# An antibody Fv against a DUF1330 protein

The binder covers a mostly helical surface on a DUF1330 domain-containing protein from Gammaproteobacteria. The site includes a proline-bearing loop, several acidic side chains and a patch of alanine, threonine and leucine.

Target: MSLMIALIRVNSLVDFESYRAKVPATLEPYGGEIKFRAKNITTLVDENELGGFSQIALLRFPSQDDMNDWYASDAYQNLTKLRTSAGSFTMLGFNSC

Starting binder: VH: QVQLVQSGAEVKKPGASVKVSCKAFGYTFTNHIIHWVRQAPGQGLEWVGWIIPFDGVTNYAQKFQGRVTMTRDTSISTAYMELSRLRSDDTAVYYCARRGEENGGFWIWGQGTMVTVSS VL: DIQMTQSPSSVSASVGDRVTIACRASESISNRLNWYQQRPGKAPQLLIYAASELGSGVPSRFSGSGSGTDFTLTINSLQPEDFATYYCQQSKGGRYTFGGGTKLEIK

Modelled complex:
Amino acid sequence: MSLMIALIRVNSLVDFESYRAKVPATLEPYGGEIKFRAKNITTLVDENELGGFSQIALLRFPSQDDMNDWYASDAYQNLTKLRTSAGSFTMLGFNSC
Amino acid sequence: QVQLVQSGAEVKKPGASVKVSCKAFGYTFTNHIIHWVRQAPGQGLEWVGWIIPFDGVTNYAQKFQGRVTMTRDTSISTAYMELSRLRSDDTAVYYCARRGEENGGFWIWGQGTMVTVSS
Amino acid sequence: DIQMTQSPSSVSASVGDRVTIACRASESISNRLNWYQQRPGKAPQLLIYAASELGSGVPSRFSGSGSGTDFTLTINSLQPEDFATYYCQQSKGGRYTFGGGTKLEIK
Repeated sequence: MSLMIALIRVNSLVDFESYRAKVPATLEPYGGEIKFRAKNITTLVDENELGGFSQIALLRFPSQDDMNDWYASDAYQNLTKLRTSAGSFTMLGFNSC
Repeated sequence: QVQLVQSGAEVKKPGASVKVSCKAFGYTFTNHIIHWVRQAPGQGLEWVGWIIPFDGVTNYAQKFQGRVTMTRDTSISTAYMELSRLRSDDTAVYYCARRGEENGGFWIWGQGTMVTVSS
Repeated sequence: DIQMTQSPSSVSASVGDRVTIACRASESISNRLNWYQQRPGKAPQLLIYAASELGSGVPSRFSGSGSGTDFTLTINSLQPEDFATYYCQQSKGGRYTFGGGTKLEIK
């Protein structure tokens, strides 16, 4: 199992809502699921200087290969122009212990 | 209510093409993949492929590469599957299907379209 | 594409029996396996997804298990309405393969 966390600074709410509506279809072939979305309400400490984000999304994939294949897919990559207009994204992958 | 409604039965000769439609109701058509599955009489289920409606990206089973084309018309919430160079073993019921919101498998199925290929 | 071998091809059982159906993948598919029930003349219906998760409204007598290459569907107390054909389906890599099916007949 692999997790992907997106740290998001939203620039265009309209474009972000459009992006967010289209992502689930790109995940389906790769077994990806959106586990939750949340808004940033506070920063308790930021020693890694990630800064400046307002929302997160947590995605789960059956494996690291599934996550990598999803990200590289035409299905997802066709959304990256919309993603860039929607905001600034840091997308981090993790393996479960 | 989420629903998929398919076009009616077709009778075709070998070598012809058939185009089956699948109209979506009760949800935002561009947000979900449409799958196509077929079943020959007395036989098992066979996945044909899928299409992502918002940009038309497709993926086809190896067996159908070069003979199948999946398209959509987002203005009428309709997906299409076209199969060319038909042969008698293409006789089958063709289903469209969609994933459930929380379920990972094909939760929503169309009623099926019988395609008969005979000389 | 990944091959799915389903066994047995048919089984006869009585109401109340425990029935187990097997499905084997030609390579590891982790938990990317679904089970469907199909009654004669009807479209298939999802029973189990992600190897072991019950579909909404599916009776608890149905259960799925396994991961990797070997999977089972179990019906713990067979009911008359369970007379149907059952299919497994793998979904790894965004490509889908059904097993050959198991016809469950009531004695």

Every structure here is modeled, and every binding outcome is computed rather than measured. HC and LC mark the binder's heavy and light chains, each numbered sequentially, and residues without a prefix belong to the target. Each variant is made from and compared with the reference, the best design so far.

## The proline loop and neighboring helices

Will HC N31F, HC W50I and LC R32S let the binder engage the target more strongly?

Prediction: No, far less strongly, and the model finds no reliable placement. In the reference, HC N31 rests on A21 and HC W50 on P29, while LC R32 hydrogen-bonds to the P29 backbone and pairs with D66. Losing the aromatic ring or the positive charge could each matter.

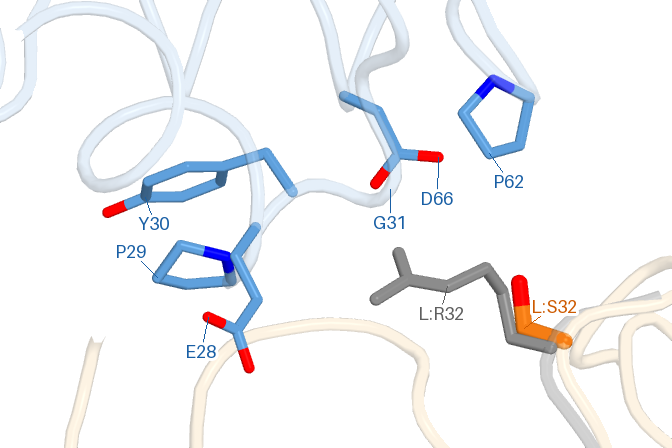
LC R32S near P29, Y30 and D66, with the old side chain gray, the new one orange and target residues blue. Each close-up shows one of several predicted models, with close polar atoms joined by dashes; the text follows the consensus of the predictions, so the two can differ.

Can HC F54L, HC D55S and LC G94Y be regarded as beneficial?

Prediction: No, they are severely detrimental, leaving the complex uncertain. HC F54 covers K22, T26 and L79, HC D55 hydrogen-bonds to N78, and LC G94 shares a backbone hydrogen bond with P29. Any of these could be disturbed.

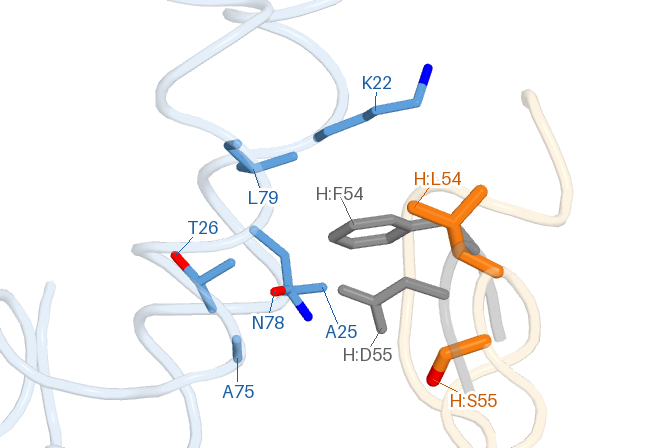
HC F54L and HC D55S beside K22, T26, N78 and L79.

True or false: the variant with HC F54L and LC G93R binds less tightly than the reference?

Prediction: False; it binds more tightly and becomes the reference. HC L54 keeps only the K22 packing, and the HC N31 contact with A21 and HC D55 bond to N78 disappear. LC R93 merely grazes P29, Y30 and D69, but neighboring LC K92 gains a hydrogen bond to S63 and a salt bridge with D66, which may outweigh those losses.

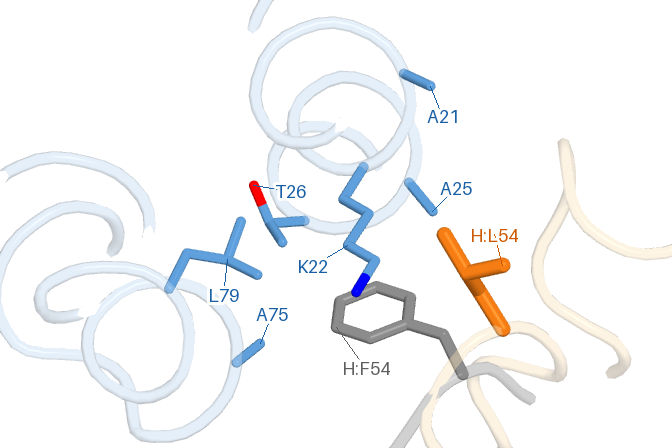
HC F54L among K22, T26 and L79.

Will HC L54Q, HC R99Q and LC S30T strengthen engagement?

Prediction: No, they weaken it greatly, and no convincing complex emerges. Glutamine may be a poor substitute for HC L54 against K22, or for positively charged HC R99 against E28. LC S30 only brushes D66.

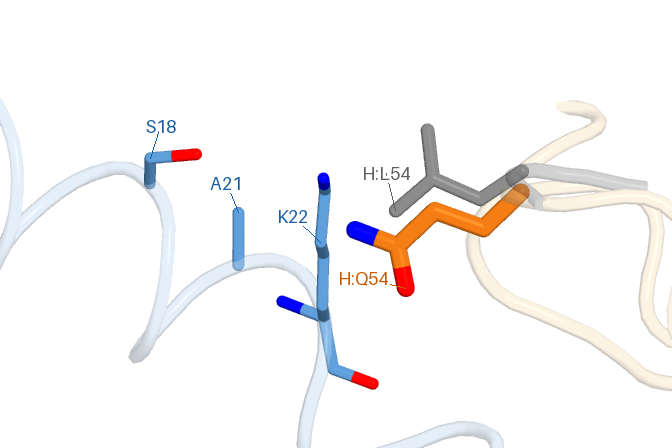
HC L54Q near A21 and K22.

Is LC G94M alone beneficial for engagement?

Prediction: No, it is highly detrimental, and the binder has no dependable position. Glycine's backbone bonds directly to that of P29. Such a close approach probably leaves little room for a side chain, or needs a backbone shape that glycine adopts most easily.

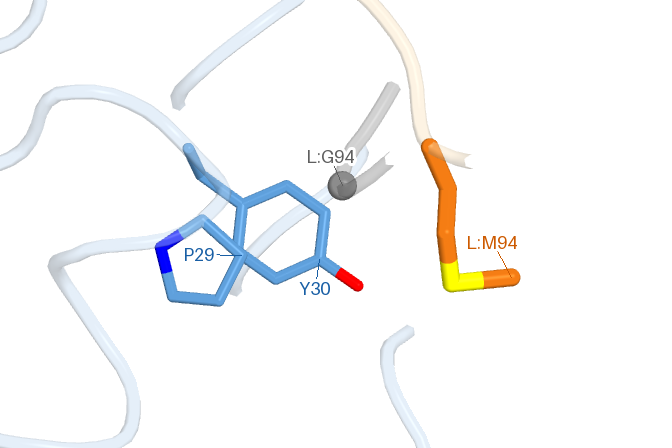
LC G94M beside P29 and Y30.

True or false: HC I33K, HC W50L and LC G94I loosen binding?

Prediction: True, drastically, with no clear docking arrangement. Lysine brings a charge where HC I33 lies against A25, E28 and P29, and leucine removes the ring covering P29. Replacing LC G94 might be enough alone, judging by the methionine variant.

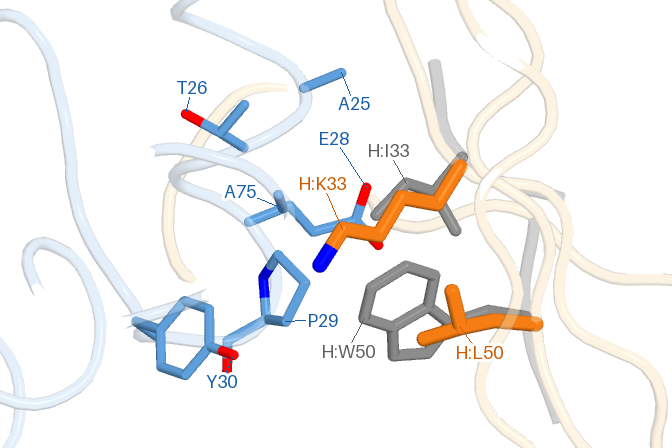
HC I33K and HC W50L around A25, E28 and P29.

Will HC I33V let the binder engage more strongly?

Prediction: Yes, more strongly, and the change is carried forward. Valine keeps the packing against A25, E28 and P29 and adds a backbone hydrogen bond to E28, while HC H32 now also touches and bonds to E28. The shorter side chain seems to let this loop settle closer, although the bonds from HC H35 to E28 and LC G94 to P29 are lost.

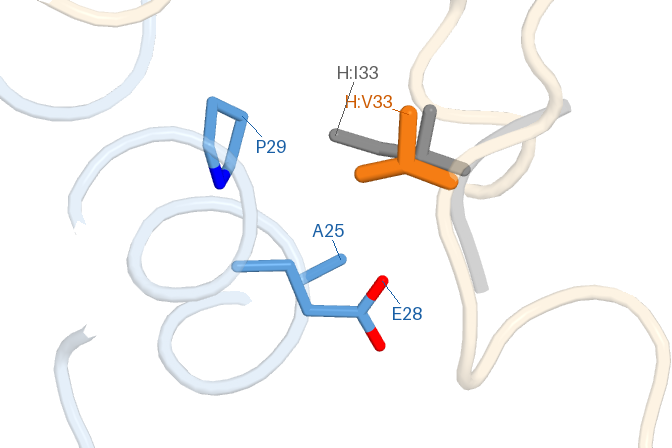
HC I33V against A25, E28 and P29.

## The acidic patch

Can LC S91D, LC K92D and LC R93K be considered beneficial?

Prediction: No, they are very harmful, and the binder's placement becomes doubtful. LC K92 bonds to S63 and pairs with D66, so aspartate there probably turns attraction into repulsion. The other two positions make only glancing contacts in the reference.

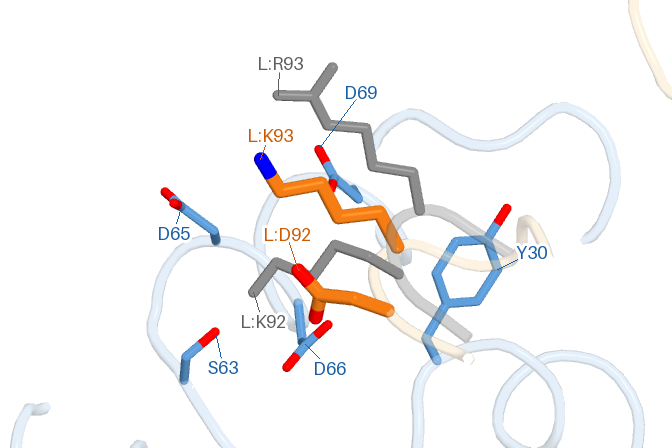
LC K92D and LC R93K near S63, D66 and D69.

True or false: the variant with LC S30N, LC R93E and LC G94F binds less tightly?

Prediction: True, far less tightly, without a settled orientation. All three original residues only skim the target here. Still, glutamate near D69 may be repelled, and phenylalanine may crowd P29 and Y30.

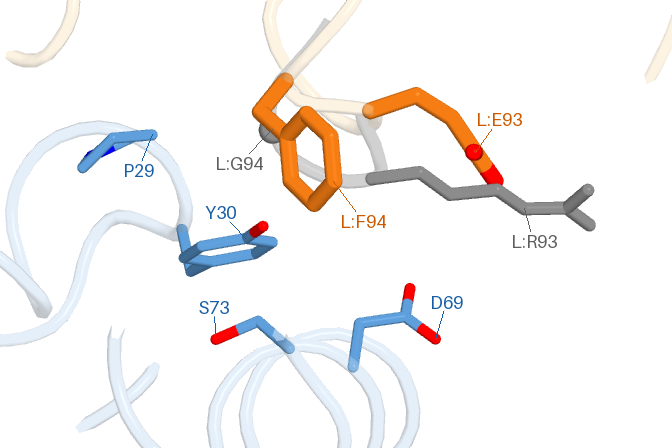
LC G94F and LC R93E near P29, Y30 and D69.

Will HC L54Q, HC N103H and LC K92Y give a stronger hold?

Prediction: No, a much weaker one, with no trustworthy complex. Tyrosine cannot reproduce the salt bridge from LC K92 to D66. The packing of HC L54 on K22 and the bond from HC N103 to the G31 backbone are also at risk, so the cause is unresolved.

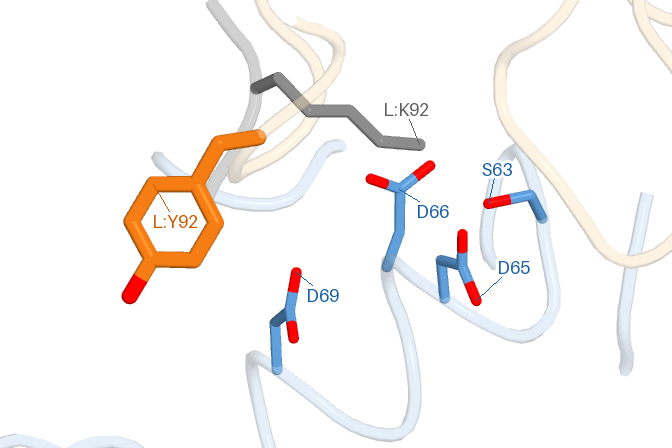
LC K92Y beside S63 and D66.

## The helical face and E28

Can HC L54F alone be regarded as beneficial?

Prediction: No, it is about neutral, and the reference keeps leucine. The ring reaches L79 as well as K22, HC I52 meets A75, and LC G94 regains its bond to P29. Meanwhile E28 trades its bonds with HC H32 and HC V33 for one with HC H35, so gains and losses may cancel.

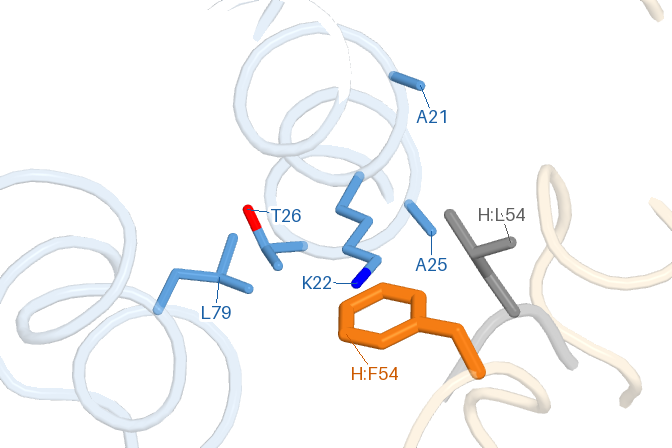
HC L54F near K22 and L79.

True or false: HC N31D, HC L54F and HC R99H together make binding less tight?

Prediction: False; it is tighter, and this variant becomes the reference. HC F54 spreads across K22, A25, T26 and L79, HC H99 lies against E28 as arginine does, and HC D31 hardly reaches the target. LC G94 regains its P29 bond while E28 keeps its bonds to HC H32 and HC V33, and nearby packing shifts. Since phenylalanine alone is neutral, at least one other change probably contributes.

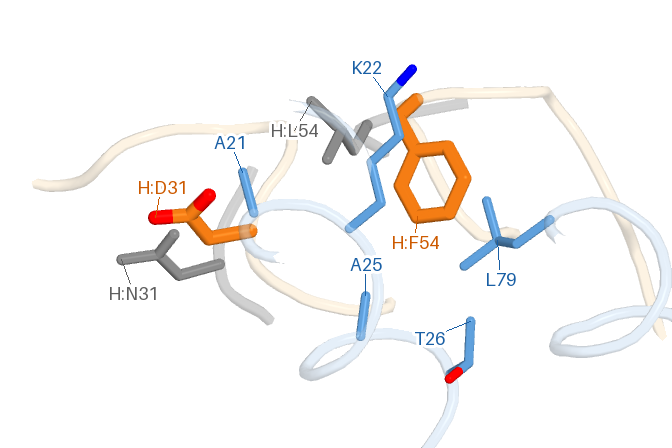
HC L54F and HC N31D with A21, K22, A25, T26 and L79.

Will HC D55N, HC H99R and HC N103G strengthen engagement?

Prediction: No, it is far weaker. HC N55 stays peripheral, HC R99 still meets E28, and HC G103 loses a faint contact with E28, G32 and E33. E28 switches its hydrogen bond from HC H32 to HC H35, but that also happens in the neutral HC L54F variant, so the contacts do not explain so large a drop.

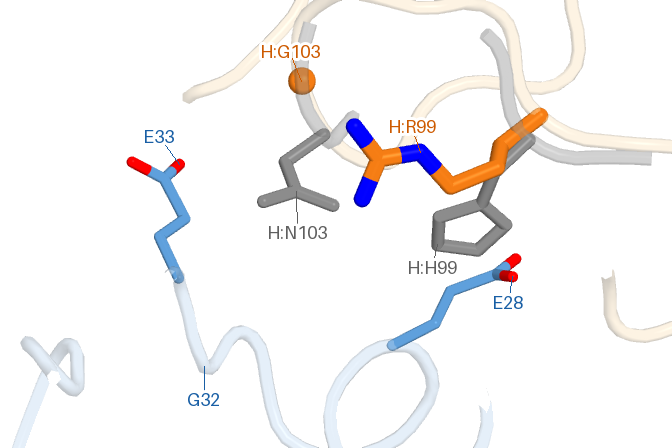
HC H99R and HC N103G near E28, G32 and E33.

## Both flanks of the proline loop

Are HC F54W and LC G94A beneficial together?

Prediction: No, they are strongly detrimental, and the model cannot place the binder reliably. Tryptophan may overfill phenylalanine's site between K22 and L79, or even alanine's methyl group may be too much beside P29.

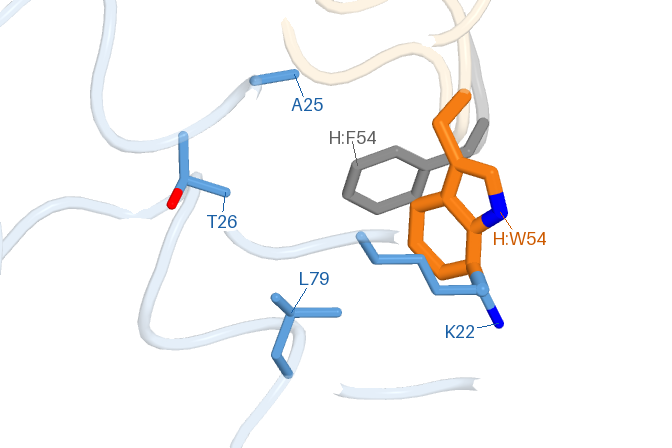
HC F54W among K22, A25, T26 and L79.

True or false: HC F54L with LC G94Y weakens binding?

Prediction: True, greatly, leaving no well-defined complex. Leucine offers less surface to the helices, but earlier references tolerate it. Tyrosine replacing the glycine that bonds to P29 is the likelier cause.

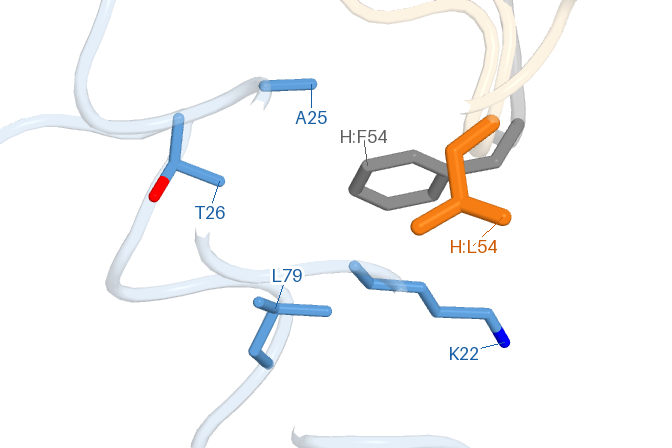
HC F54L beside K22, A25, T26 and L79.

Will LC R32Y and LC R93D let the binder engage more strongly?

Prediction: No, far less strongly, and it docks differently. The salt bridges from LC R32 to D66 and LC R93 to D69 vanish, as do the bonds from LC R32 to the P29 and Y30 backbone. LC Y32 instead rests on P29 and bonds to the A25 backbone, while LC D93 grazes Y30. The acidic patch appears to need positive partners.

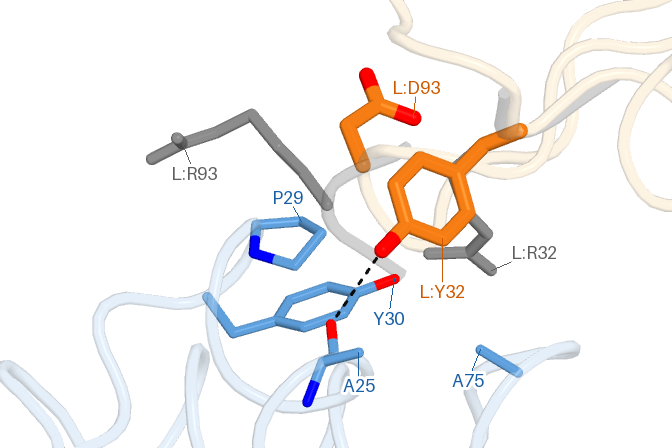
LC R32Y and LC R93D with A25, P29 and Y30.

Can HC F54Y, LC S30V and LC R93K be regarded as beneficial?

Prediction: No, they are detrimental. HC Y54 bonds to the K22 backbone but loses the packing on A25 and T26, LC K93 fails to keep the D69 salt bridge, and LC V30 makes no lasting contact. A bond gained from HC N103 to the G31 backbone apparently does not compensate.

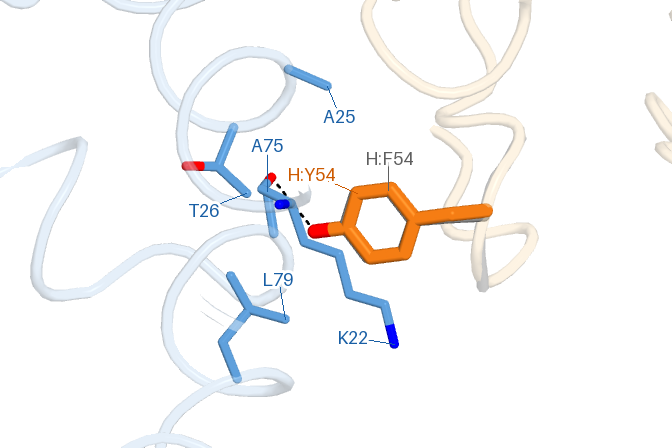
HC F54Y near K22, A25, T26 and L79.

## The whole interface

The best design carries HC N31D, HC I33V, HC R99H and LC G93R, and is predicted to bind far better than the start.

Its sequence: VH: QVQLVQSGAEVKKPGASVKVSCKAFGYTFTDHVIHWVRQAPGQGLEWVGWIIPFDGVTNYAQKFQGRVTMTRDTSISTAYMELSRLRSDDTAVYYCARHGEENGGFWIWGQGTMVTVSS VL: DIQMTQSPSSVSASVGDRVTIACRASESISNRLNWYQQRPGKAPQLLIYAASELGSGVPSRFSGSGSGTDFTLTINSLQPEDFATYYCQQSKRGRYTFGGGTKLEIK

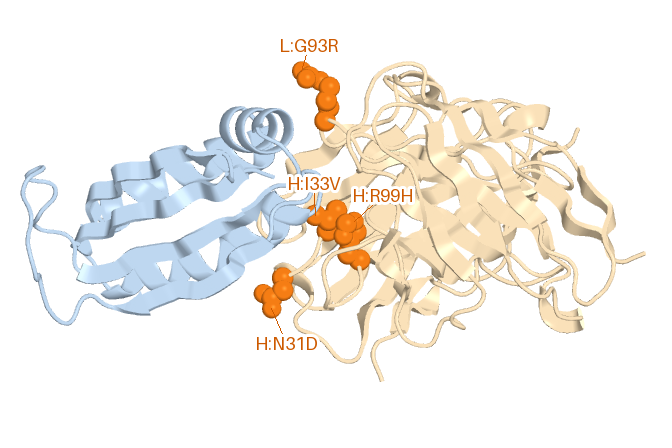
The whole complex, with the target pale blue, the binder pale orange and side chains that differ from the start as orange spheres.

The predictions favor a close fit around E28 and P29. Compact HC V33, the only change that helps when tested alone, joins HC H32 in hydrogen-bonding to E28, with HC H99 alongside. Aromatic HC W50 covers P29, and LC G94 meets its backbone. On the helices, the models favor hydrophobic HC I52 and HC F54, though leucine can serve at HC 54. At the acidic patch they favor positive side chains, with LC R32 and LC K92 facing D66 and LC R93 facing D69.

The clearest thing to avoid is replacing LC G94. Acidic or neutral replacements for those positive residues, and glutamine or larger rings at HC 54, also fare poorly in the predictions, though only tested alongside other changes.